The target was the carrier domain of tyrocidine synthase 3 from Brevibacillus parabrevis.

Target sequence: APRNEWEAKLAAIWESVLGVEPIGVHDHFFELGGHSLKAMHVISLLQRSFQVDVPLKVLFESPTIAGLAPLVAAAR

Starting antibody Fv, with VH and VL each numbered sequentially: VH: QVQLQQPGAELVKPGASVKLSCKASGYTFTNHEMNWVKQRPGQGLEWIGNVYPKLGSINYNEKFKNKATLTVDTSSSTAYMQLSSLTSDDSAFYYCVRYTFNGFDYWGQGTLVTVSA VL: EIVMTQAAPSVPVTPGESVSISCRSSKSLLVGDDVLYLNWFLQRPGQSPQLLIYRASNRASGVPDRFSGSGSETAFTLRTSRVEAEDVGVYYCMQFKELPFTFGSGTKLELK

Here is the predicted structure of the unmutated complex.
């Protein structure tokens, strides 16, 4: 379960892109059916919704909500 | 099967406003951005803006920022676009279009808005 | 904003011919290593646009295999081999790499 606002925002985006609910904050994006096209979609939705630019490679390197959330928060 | 249902036509007077609807079915409405596109009769296509229903976030083409207002009602899986201060330049077909990582995959039938004195 | 150019406003065709329609973008549509953010649509008379090709080279569901797409970062081609009567209409390219999403001006495929 999400533990803060950024984990909740990321969970909402991942749920819509992956078509999976609920998503745990330690679940692995690519194990839930993610792939590079869906990862690009997640990055685009972050940019359009929150004006946060996250490089695609960051999602590959930090493929859980728990790992990604502090990086997204810092990139504001 | 995915369907985006729009009313066929709206006749409106200059200076008035109109609210166009797009009812979605056959998919999870909140999972995909809904886009709006303008086409004047016999002319090309212009992107107006979109809404991401999951988060309520909205993006506008700067050209339409003071003309169009986009909203959604997630309980009815319906997207809306209100056009304000109508002039003859606003007479056009208006389409709703679903976005996926494949781009614009499903289009509504379009609503023909006619602005007539 | 990215400008999409379709230089030919119309292409006359005889049924059974092979046809190519070109589209250029003012900026690369490449994302990551190999994904091109370009759609092709067909708008038949009296109808809304229909997706034909997504991500430059992939046929949408239900689209006949006589349609194919190809391209590089800024130059894109839609081909149809053996044109049929139902292929007449206006073909649009669209970029979906960045906002605002933008369309080419269209190329009308007309029977001679």
């Amino acid at each position: 379960a999400p533990r803060n606002e950024w984990e909740a925002k990321l969970a909402a985006i991942w749920e819509s892109v992956l078509g999976v609910e609920p998503i745990g904050v330690h679940d692995h994006f690519f194990e839930l059916g993610g792939h590079s096209l869906k990862a690009m979609h997640v990055i685009s939705l972050l940019q359009r919704s929150f004006q946060v630019d996250v490089p695609l490679k960051v999602l590959f390197e930090s493929p859980t909500i728990a790992g990604l959330a502090p990086l997204v928060a810092a990139a504001r | 099967q995915v369907q985006l249902q729009q009313p066929g036509a709206e006749l409106v007077k200059p200076g008035a406003s109109v609210k166009l609807s797009c009812k979605a079915s056959g998919y999870t409405f909140t999972n995909h951005e809904m886009n709006w596109v303008k086409q004047r009769p016999g002319q090309g296509l212009e992107w107006i803006g979109n809404v991401y229903p999951k988060l309520g976030s909205i993006n506008y083409n700067e050209k339409f920022k003071n003309k169009a207002t986009l909203t959604v009602d997630t309980s009815s899986s319906t997207a809306y676009m209100q056009l304000s201060s109508l002039t003859s330049d606003d007479s056009a077909f208006y389409y709703c279009v679903r976005y996926t990582f494949n781009g614009f995959d499903y289009w509504g039938q379009g609503t023909l808005v006619t602005v007539s004195a | 904003e990215i400008v999409m150019t379709q230089a030919a406003p119309s292409v006359p065709v005889t049924p059974g011919e092979s046809v190519s329609i070109s589209c250029r973008s003012s900026k690369s549509l490449l994302v990551g290593d190999d994904v091109l953010y370009l759609n092709w649509f067909l708008q038949r008379p009296g109808q809304s646009p229909q997706l034909l090709i997504y991500r430059a080279s992939n046929r949408a569901s239900g689209v006949p295999d006589r349609f194919s797409g190809s391209g590089s970062e800024t130059a894109f081609t839609l081909r149809t081999s053996r044109v049929e009567a139902e292929d007449v209409g206006v073909y649009y390219c669209m970029q979906f790499k960045e906002l605002p999403f933008t369309f080419g001006s269209g190329t009308k495929l007309e029977l001679k």

All structures and binding changes described here came from computational prediction, not from lab measurement.

Round 1 made the swap VH p.Ser57Thr in CDR-H2, where serine had rested against target Ser49 and hydrogen-bonded to it. The variant was predicted to bind the target better and became the reference. Threonine kept both interactions. It probably helped by retaining the hydroxyl while adding a methyl group that restricted the side chain's movement.

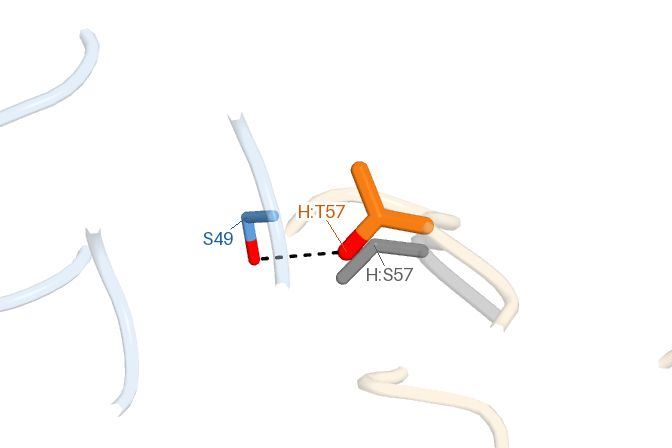
VH p.Ser57Thr beside target Ser49, with the old side chain in gray, the new one in orange and target residues in blue. Only one of the repeated predictions is pictured each time, with dashes for its possible hydrogen bonds; some don't hold up in repeat predictions, and the text doesn't count them.

Round 2 tried VH p.Tyr52Phe in CDR-H2. The tyrosine had hydrogen-bonded to target Ser16 and lain against Leu45. Here the prediction was for better binding, and the swap was carried into the reference. Phenylalanine gave up the hydrogen bond but touched both residues. The ring seemed to be what mattered, and a partly buried hydroxyl may have cost more to strip of water than its bond repaid.

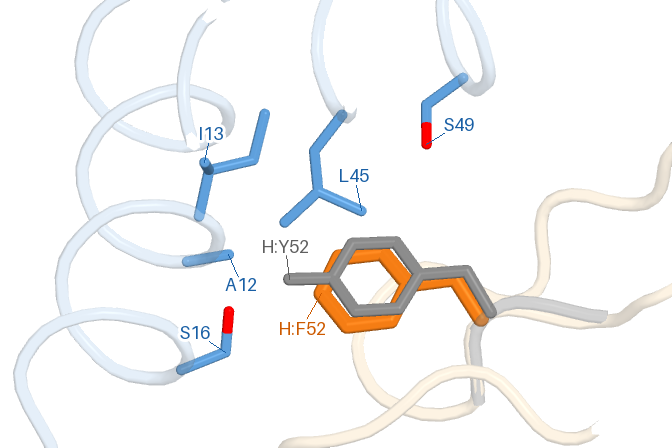
VH p.Tyr52Phe with target Ala12, Ile13, Ser16, Leu45 and Ser49.

Round 3 tested VL p.Phe101Leu in CDR-L3, whose ring had only grazed target Arg48. According to the prediction, this made the binder far worse at holding the target. Leucine also grazed Arg48, so local contacts did not explain the drop. Elsewhere, VH Phe52 lost target Leu45 and VH Lys54 lost Ser16, although the VH Asn31 backbone gained a hydrogen bond to Ser16. The ring may have braced the pairing of VH and VL.

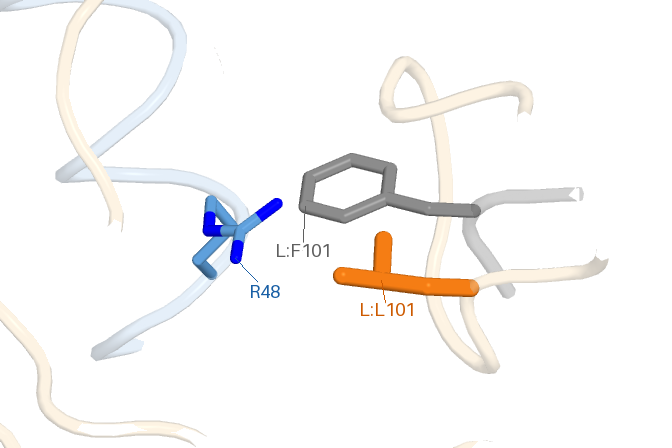
VL p.Phe101Leu with target Arg48.

Round 4 introduced VH p.Thr57Leu, replacing the hydrogen-bonding partner of target Ser49. Predicted affinity stood far below that of the reference. Leucine left Ser49 for target Phe50, and VH Glu33 no longer lay against Leu45 and Arg48. New contacts with target Lys9 and Ser16 did not compensate. A larger side chain without a hydroxyl probably shifted the binder's seating.

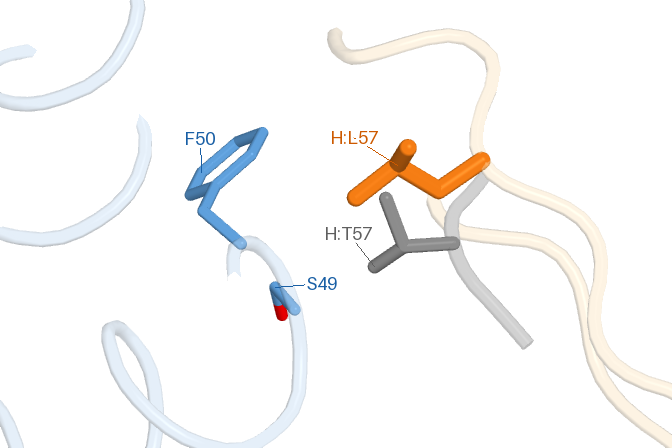
VH p.Thr57Leu with target Ser49 and Phe50.

Round 5 combined VH p.Leu55His/VL p.Arg55Gly. The CDR-H2 leucine had covered target Ala12, Ile13 and Phe50, and the CDR-L2 arginine had touched Leu37. This form was expected to grip the target far less tightly. No reliable bound structure emerged. Histidine may have been too polar for its hydrophobic patch, and glycine left no side chain to reach Leu37, but their effects could not be separated.

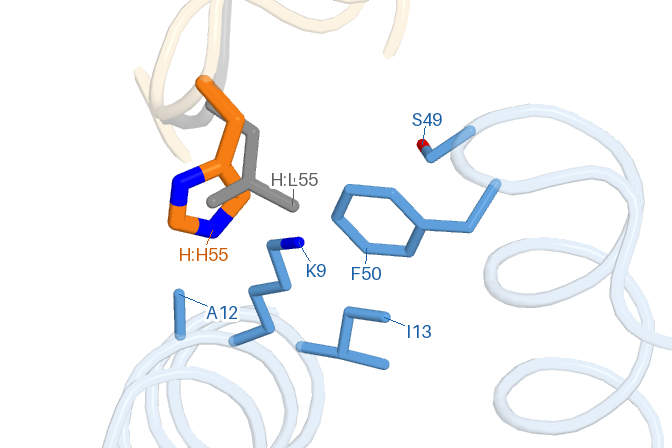
VH p.Leu55His laid onto the earlier design's pose, with target Lys9, Ala12, Ile13, Ser49 and Phe50.

Round 6 made the swap VH p.Leu55Phe over the same patch of target Ala12, Ile13 and Phe50. It yielded a looser binder in the model. Phenylalanine kept those contacts and added Lys9, but VH Phe52 and Lys54 both lost target Ser16, and the salt bridge from VH Lys54 to target Glu21 broke. The ring suited the patch chemically, yet its bulk likely displaced its neighbors.

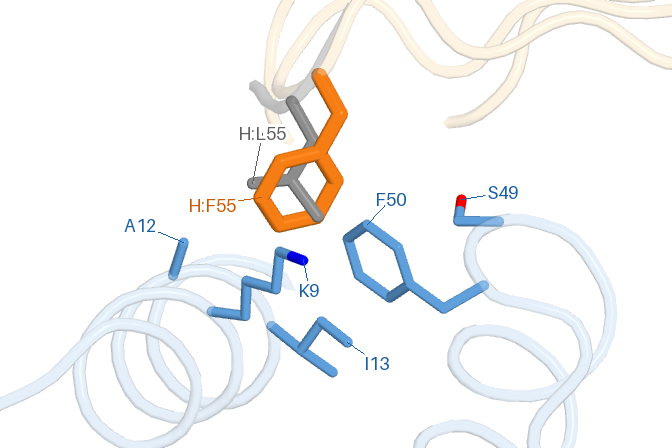
VH p.Leu55Phe with target Lys9, Ala12, Ile13, Ser49 and Phe50.

Round 7 paired VH p.Phe52Leu/p.Leu55Tyr. The phenylalanine had met target Ser16 and Leu45, and the leucine Ala12, Ile13 and Phe50. The variant was predicted to bind far worse. Its placement was too uncertain to read contacts from. Removing one ring and adding another nearby may have spoiled the fit of CDR-H2 against the target's helices.

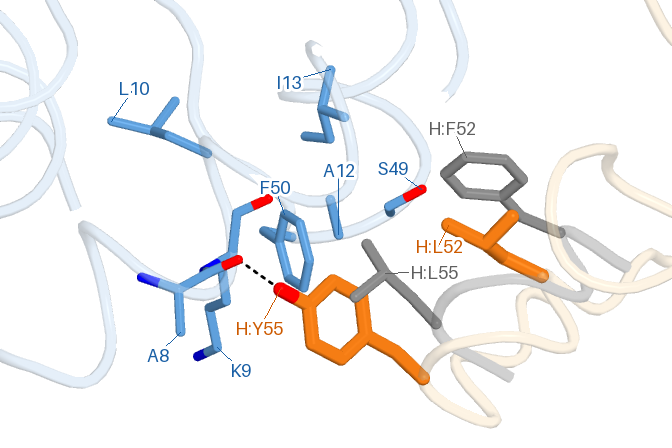
VH p.Phe52Leu/p.Leu55Tyr with target Ala8, Lys9, Leu10, Ala12, Ile13, Ser49 and Phe50.

Round 8 tried VH p.Asn31Leu/p.Lys54Gly. The CDR-H1 asparagine had touched target Ser16, while the CDR-H2 lysine had lain along Ala12 and Ser16 and formed salt bridges with Glu15 and Glu21. For this pair, the computed result was far worse binding. The model settled on no clear arrangement. Losing the positive charge and placing a hydrophobic group by this acidic edge could both have contributed.

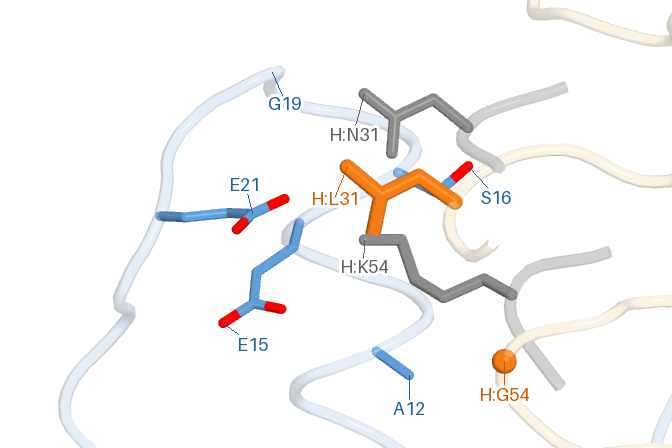
VH p.Asn31Leu/p.Lys54Gly with target Ala12, Glu15, Ser16, Gly19 and Glu21.

Round 9 tested VH p.Thr57Leu/p.Tyr99Leu. The threonine had bonded to target Ser49, and the CDR-H3 tyrosine had rested against His41 and Arg48. According to the prediction, the swaps left the binder far worse at holding the target. VH Leu57 touched Ser49 and Phe50 without a hydrogen bond, VH Leu99 only brushed Arg48, and VH Glu33 again lost its close fit to Leu45 and Arg48. Since p.Thr57Leu had done similar harm alone, the cost of removing the tyrosine remained unclear.

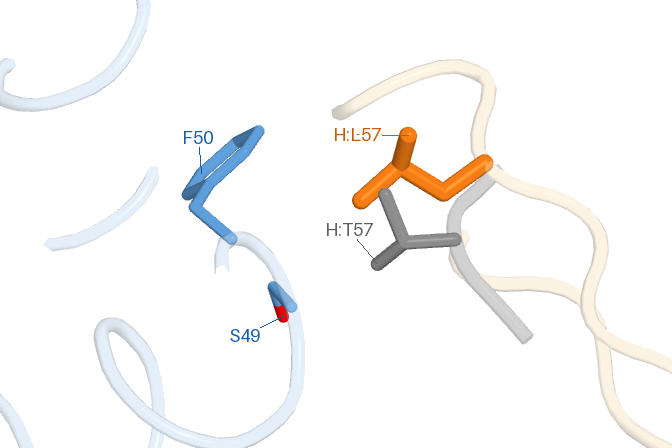
VH p.Thr57Leu with target Ser49 and Phe50.

Round 10 introduced VL p.Val35Glu/p.Leu99Val. The CDR-L1 valine had touched target Leu37 and Met40, and the CDR-L3 leucine Arg48. Predicted affinity stood above that of the reference, so this variant took its place. Both new residues kept the same partners, and VH Phe101 gained contact with target Leu37. Glutamate's carbon chain may have covered the hydrophobic pair while its charge stayed in water, or the smaller valine may have allowed closer seating. Neither swap was tested alone.

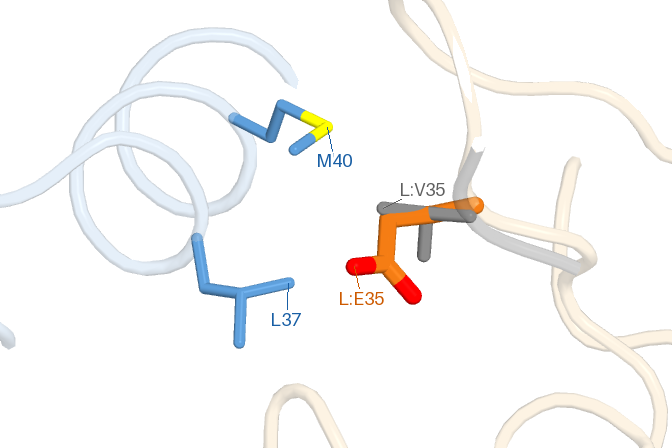
VL p.Val35Glu with target Leu37 and Met40.

Round 11 combined VH p.Glu33Asp/VL p.Tyr37Phe. The CDR-H1 glutamate had lain against target Leu45 and Arg48, forming a salt bridge with the latter, and the CDR-L1 tyrosine had skimmed Leu37 and Met40. This form was modelled as gripping far less tightly. No dependable complex was obtained. Aspartate may have been too short to reach Arg48, although the missing tyrosine hydroxyl could also have mattered.

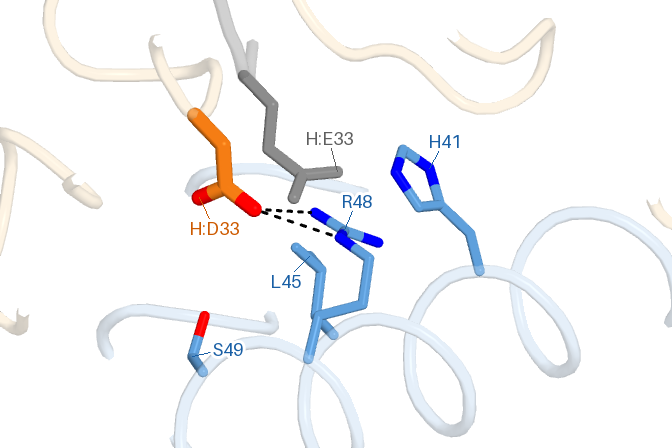
VH p.Glu33Asp with target His41, Leu45, Arg48 and Ser49.

Round 12 made the swap VH p.Thr57Trp at the hydrogen bond to target Ser49. It yielded a far looser binder in the prediction. The binder could not be placed with confidence. As with leucine, the likely causes were excess bulk and loss of the hydroxyl.

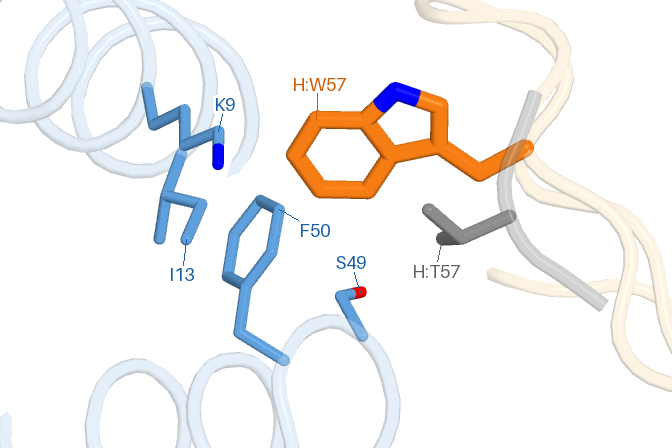
VH p.Thr57Trp with target Lys9, Ile13, Ser49 and Phe50.

Round 13 tried VH p.Asn31Leu alone, where asparagine had touched target Ser16. The variant was predicted to bind far worse. Leucine reached Glu15, Ser16 and Glu21, and its backbone hydrogen-bonded to Ser16. VH Lys54 gained a salt bridge to target Glu15 but lost Ser16. The broader contact was probably a poor match, since it pressed a nonpolar group against carboxylates that prefer water. This swap could have accounted for round 8 by itself.

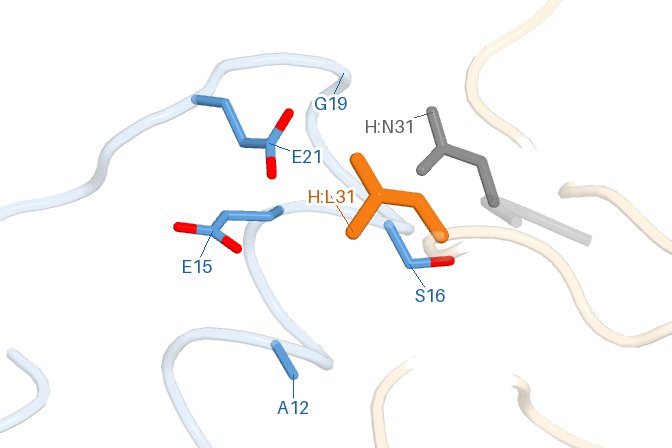
VH p.Asn31Leu with target Ala12, Glu15, Ser16, Gly19 and Glu21.

Round 14 tested VH p.Leu55Asp, replacing the leucine on target Ala12, Ile13 and Phe50. Here the model pointed to far worse binding. It offered no trustworthy structure, but burying a charge against these nonpolar residues was likely costly.

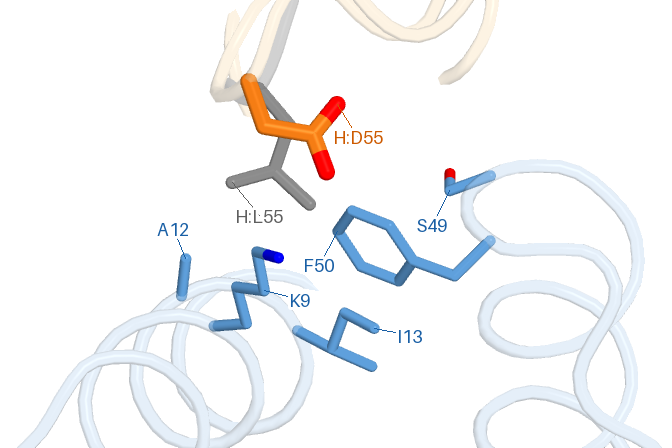
VH p.Leu55Asp laid onto the earlier design's pose, with target Lys9, Ala12, Ile13, Ser49 and Phe50.

Round 15 paired VH p.Thr57Pro/p.Tyr99Asp, changing the residues that had held target Ser49 and, in CDR-H3, touched His41 and Arg48. According to the prediction, the binder became far worse at holding the target. Proline made no lasting contact. VH Asp99 formed a salt bridge with Arg48, while VH Glu33 lost its own and bonded to Ser49 instead. The new acid may simply have taken over an existing partner, and proline may have distorted CDR-H2.

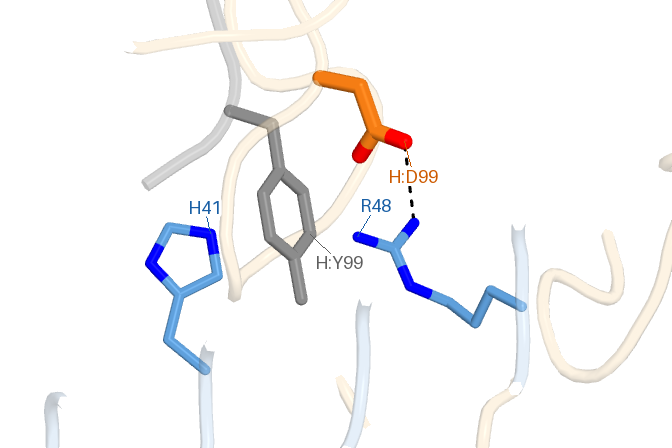
VH p.Tyr99Asp with target His41 and Arg48.

Round 16 introduced VL p.Gly32Lys in CDR-L1, where glycine had made only glancing contact with target Met40 and Leu56. Predicted affinity stood below that of the reference. Lysine lay against both, but VL Val31 lost Met40. The swap apparently traded a hydrophobic contact for a less suitable charged one, and it may have cost the loop useful flexibility.

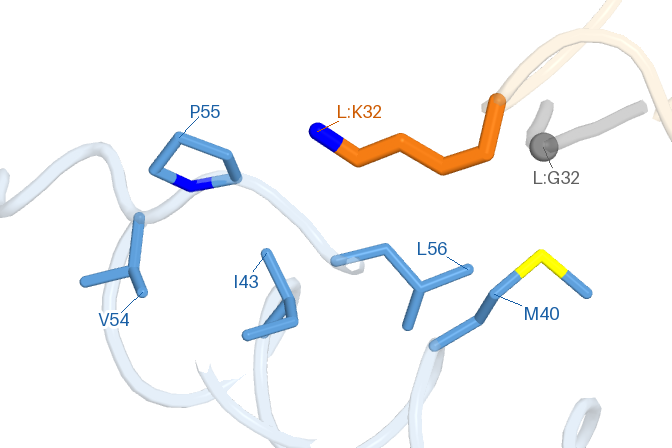
VL p.Gly32Lys with target Met40, Ile43, Val54, Pro55 and Leu56.

Round 17 combined VH p.Leu55Phe/p.Asn59Phe in CDR-H2. The leucine had covered target Ala12, Ile13 and Phe50, and the asparagine had touched Arg48 and hydrogen-bonded to its backbone. This form was expected to grip far less tightly. No convincing binding mode was found. Because p.Leu55Phe alone had been less damaging, on an earlier reference, losing the asparagine's hydrogen bond probably added to the cost.

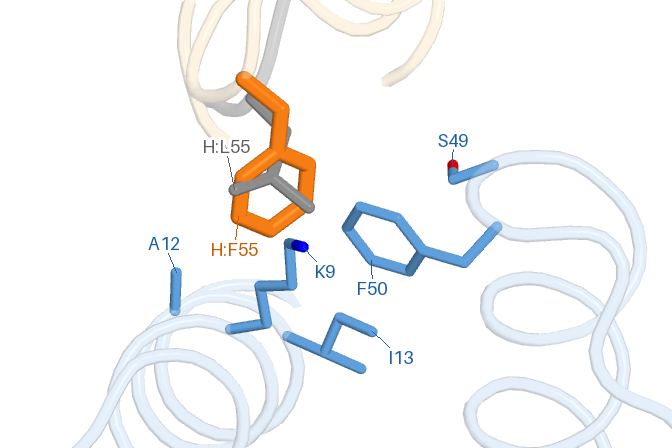
VH p.Leu55Phe with target Lys9, Ala12, Ile13, Ser49 and Phe50.

The best design overall was the reference from round 10, carrying VH p.Tyr52Phe/p.Ser57Thr and VL p.Val35Glu/p.Leu99Val. It was predicted to bind far better than the starting Fv, with a confidently modelled interface.

Final sequence: VH: QVQLQQPGAELVKPGASVKLSCKASGYTFTNHEMNWVKQRPGQGLEWIGNVFPKLGTINYNEKFKNKATLTVDTSSSTAYMQLSSLTSDDSAFYYCVRYTFNGFDYWGQGTLVTVSA VL: EIVMTQAAPSVPVTPGESVSISCRSSKSLLVGDDELYLNWFLQRPGQSPQLLIYRASNRASGVPDRFSGSGSETAFTLRTSRVEAEDVGVYYCMQFKEVPFTFGSGTKLELK

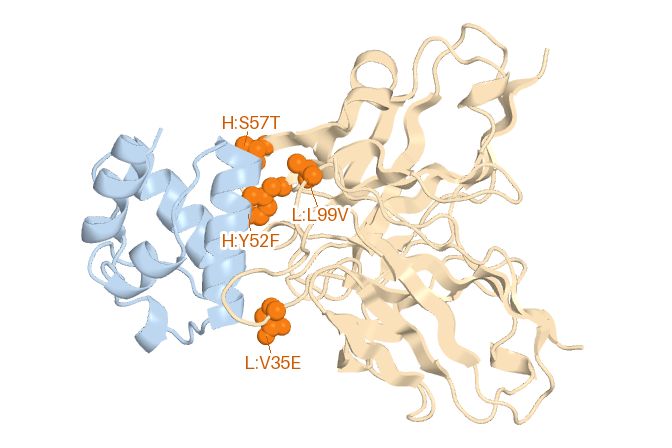
The whole final complex, with the target in pale blue, the binder in pale orange and side chains that differ from the start as orange spheres.

The predictions favored a closely fitted CDR-H2 on this target: phenylalanine at VH 52 against target Ser16 and Leu45, leucine at VH 55 on Ala12, Ile13 and Phe50, and a small hydroxyl side chain, preferably threonine, at VH 57 for Ser49. Polar target residues were met by VH Asn31 at Ser16, VH Lys54 at Glu21, and VH Glu33 and Asn59 at Arg48. The aromatic VH Tyr99 and Phe101 covered target His41, with Arg48 and Leu37 on either side. Apart from Asn31, the case for these polar and CDR-H3 residues rested on modelled contacts or paired swaps.

In VL, the predictions favored Glu35 and Val99 as a pair, Val31 and Arg55 retained against target Met40 and Leu37, glycine at 32 and phenylalanine at 101. They disfavored bulk at VH 57, a ring or charge at VH 55, and a hydrophobic side chain at VH 31. Added contacts did not improve predicted binding when they displaced existing ones.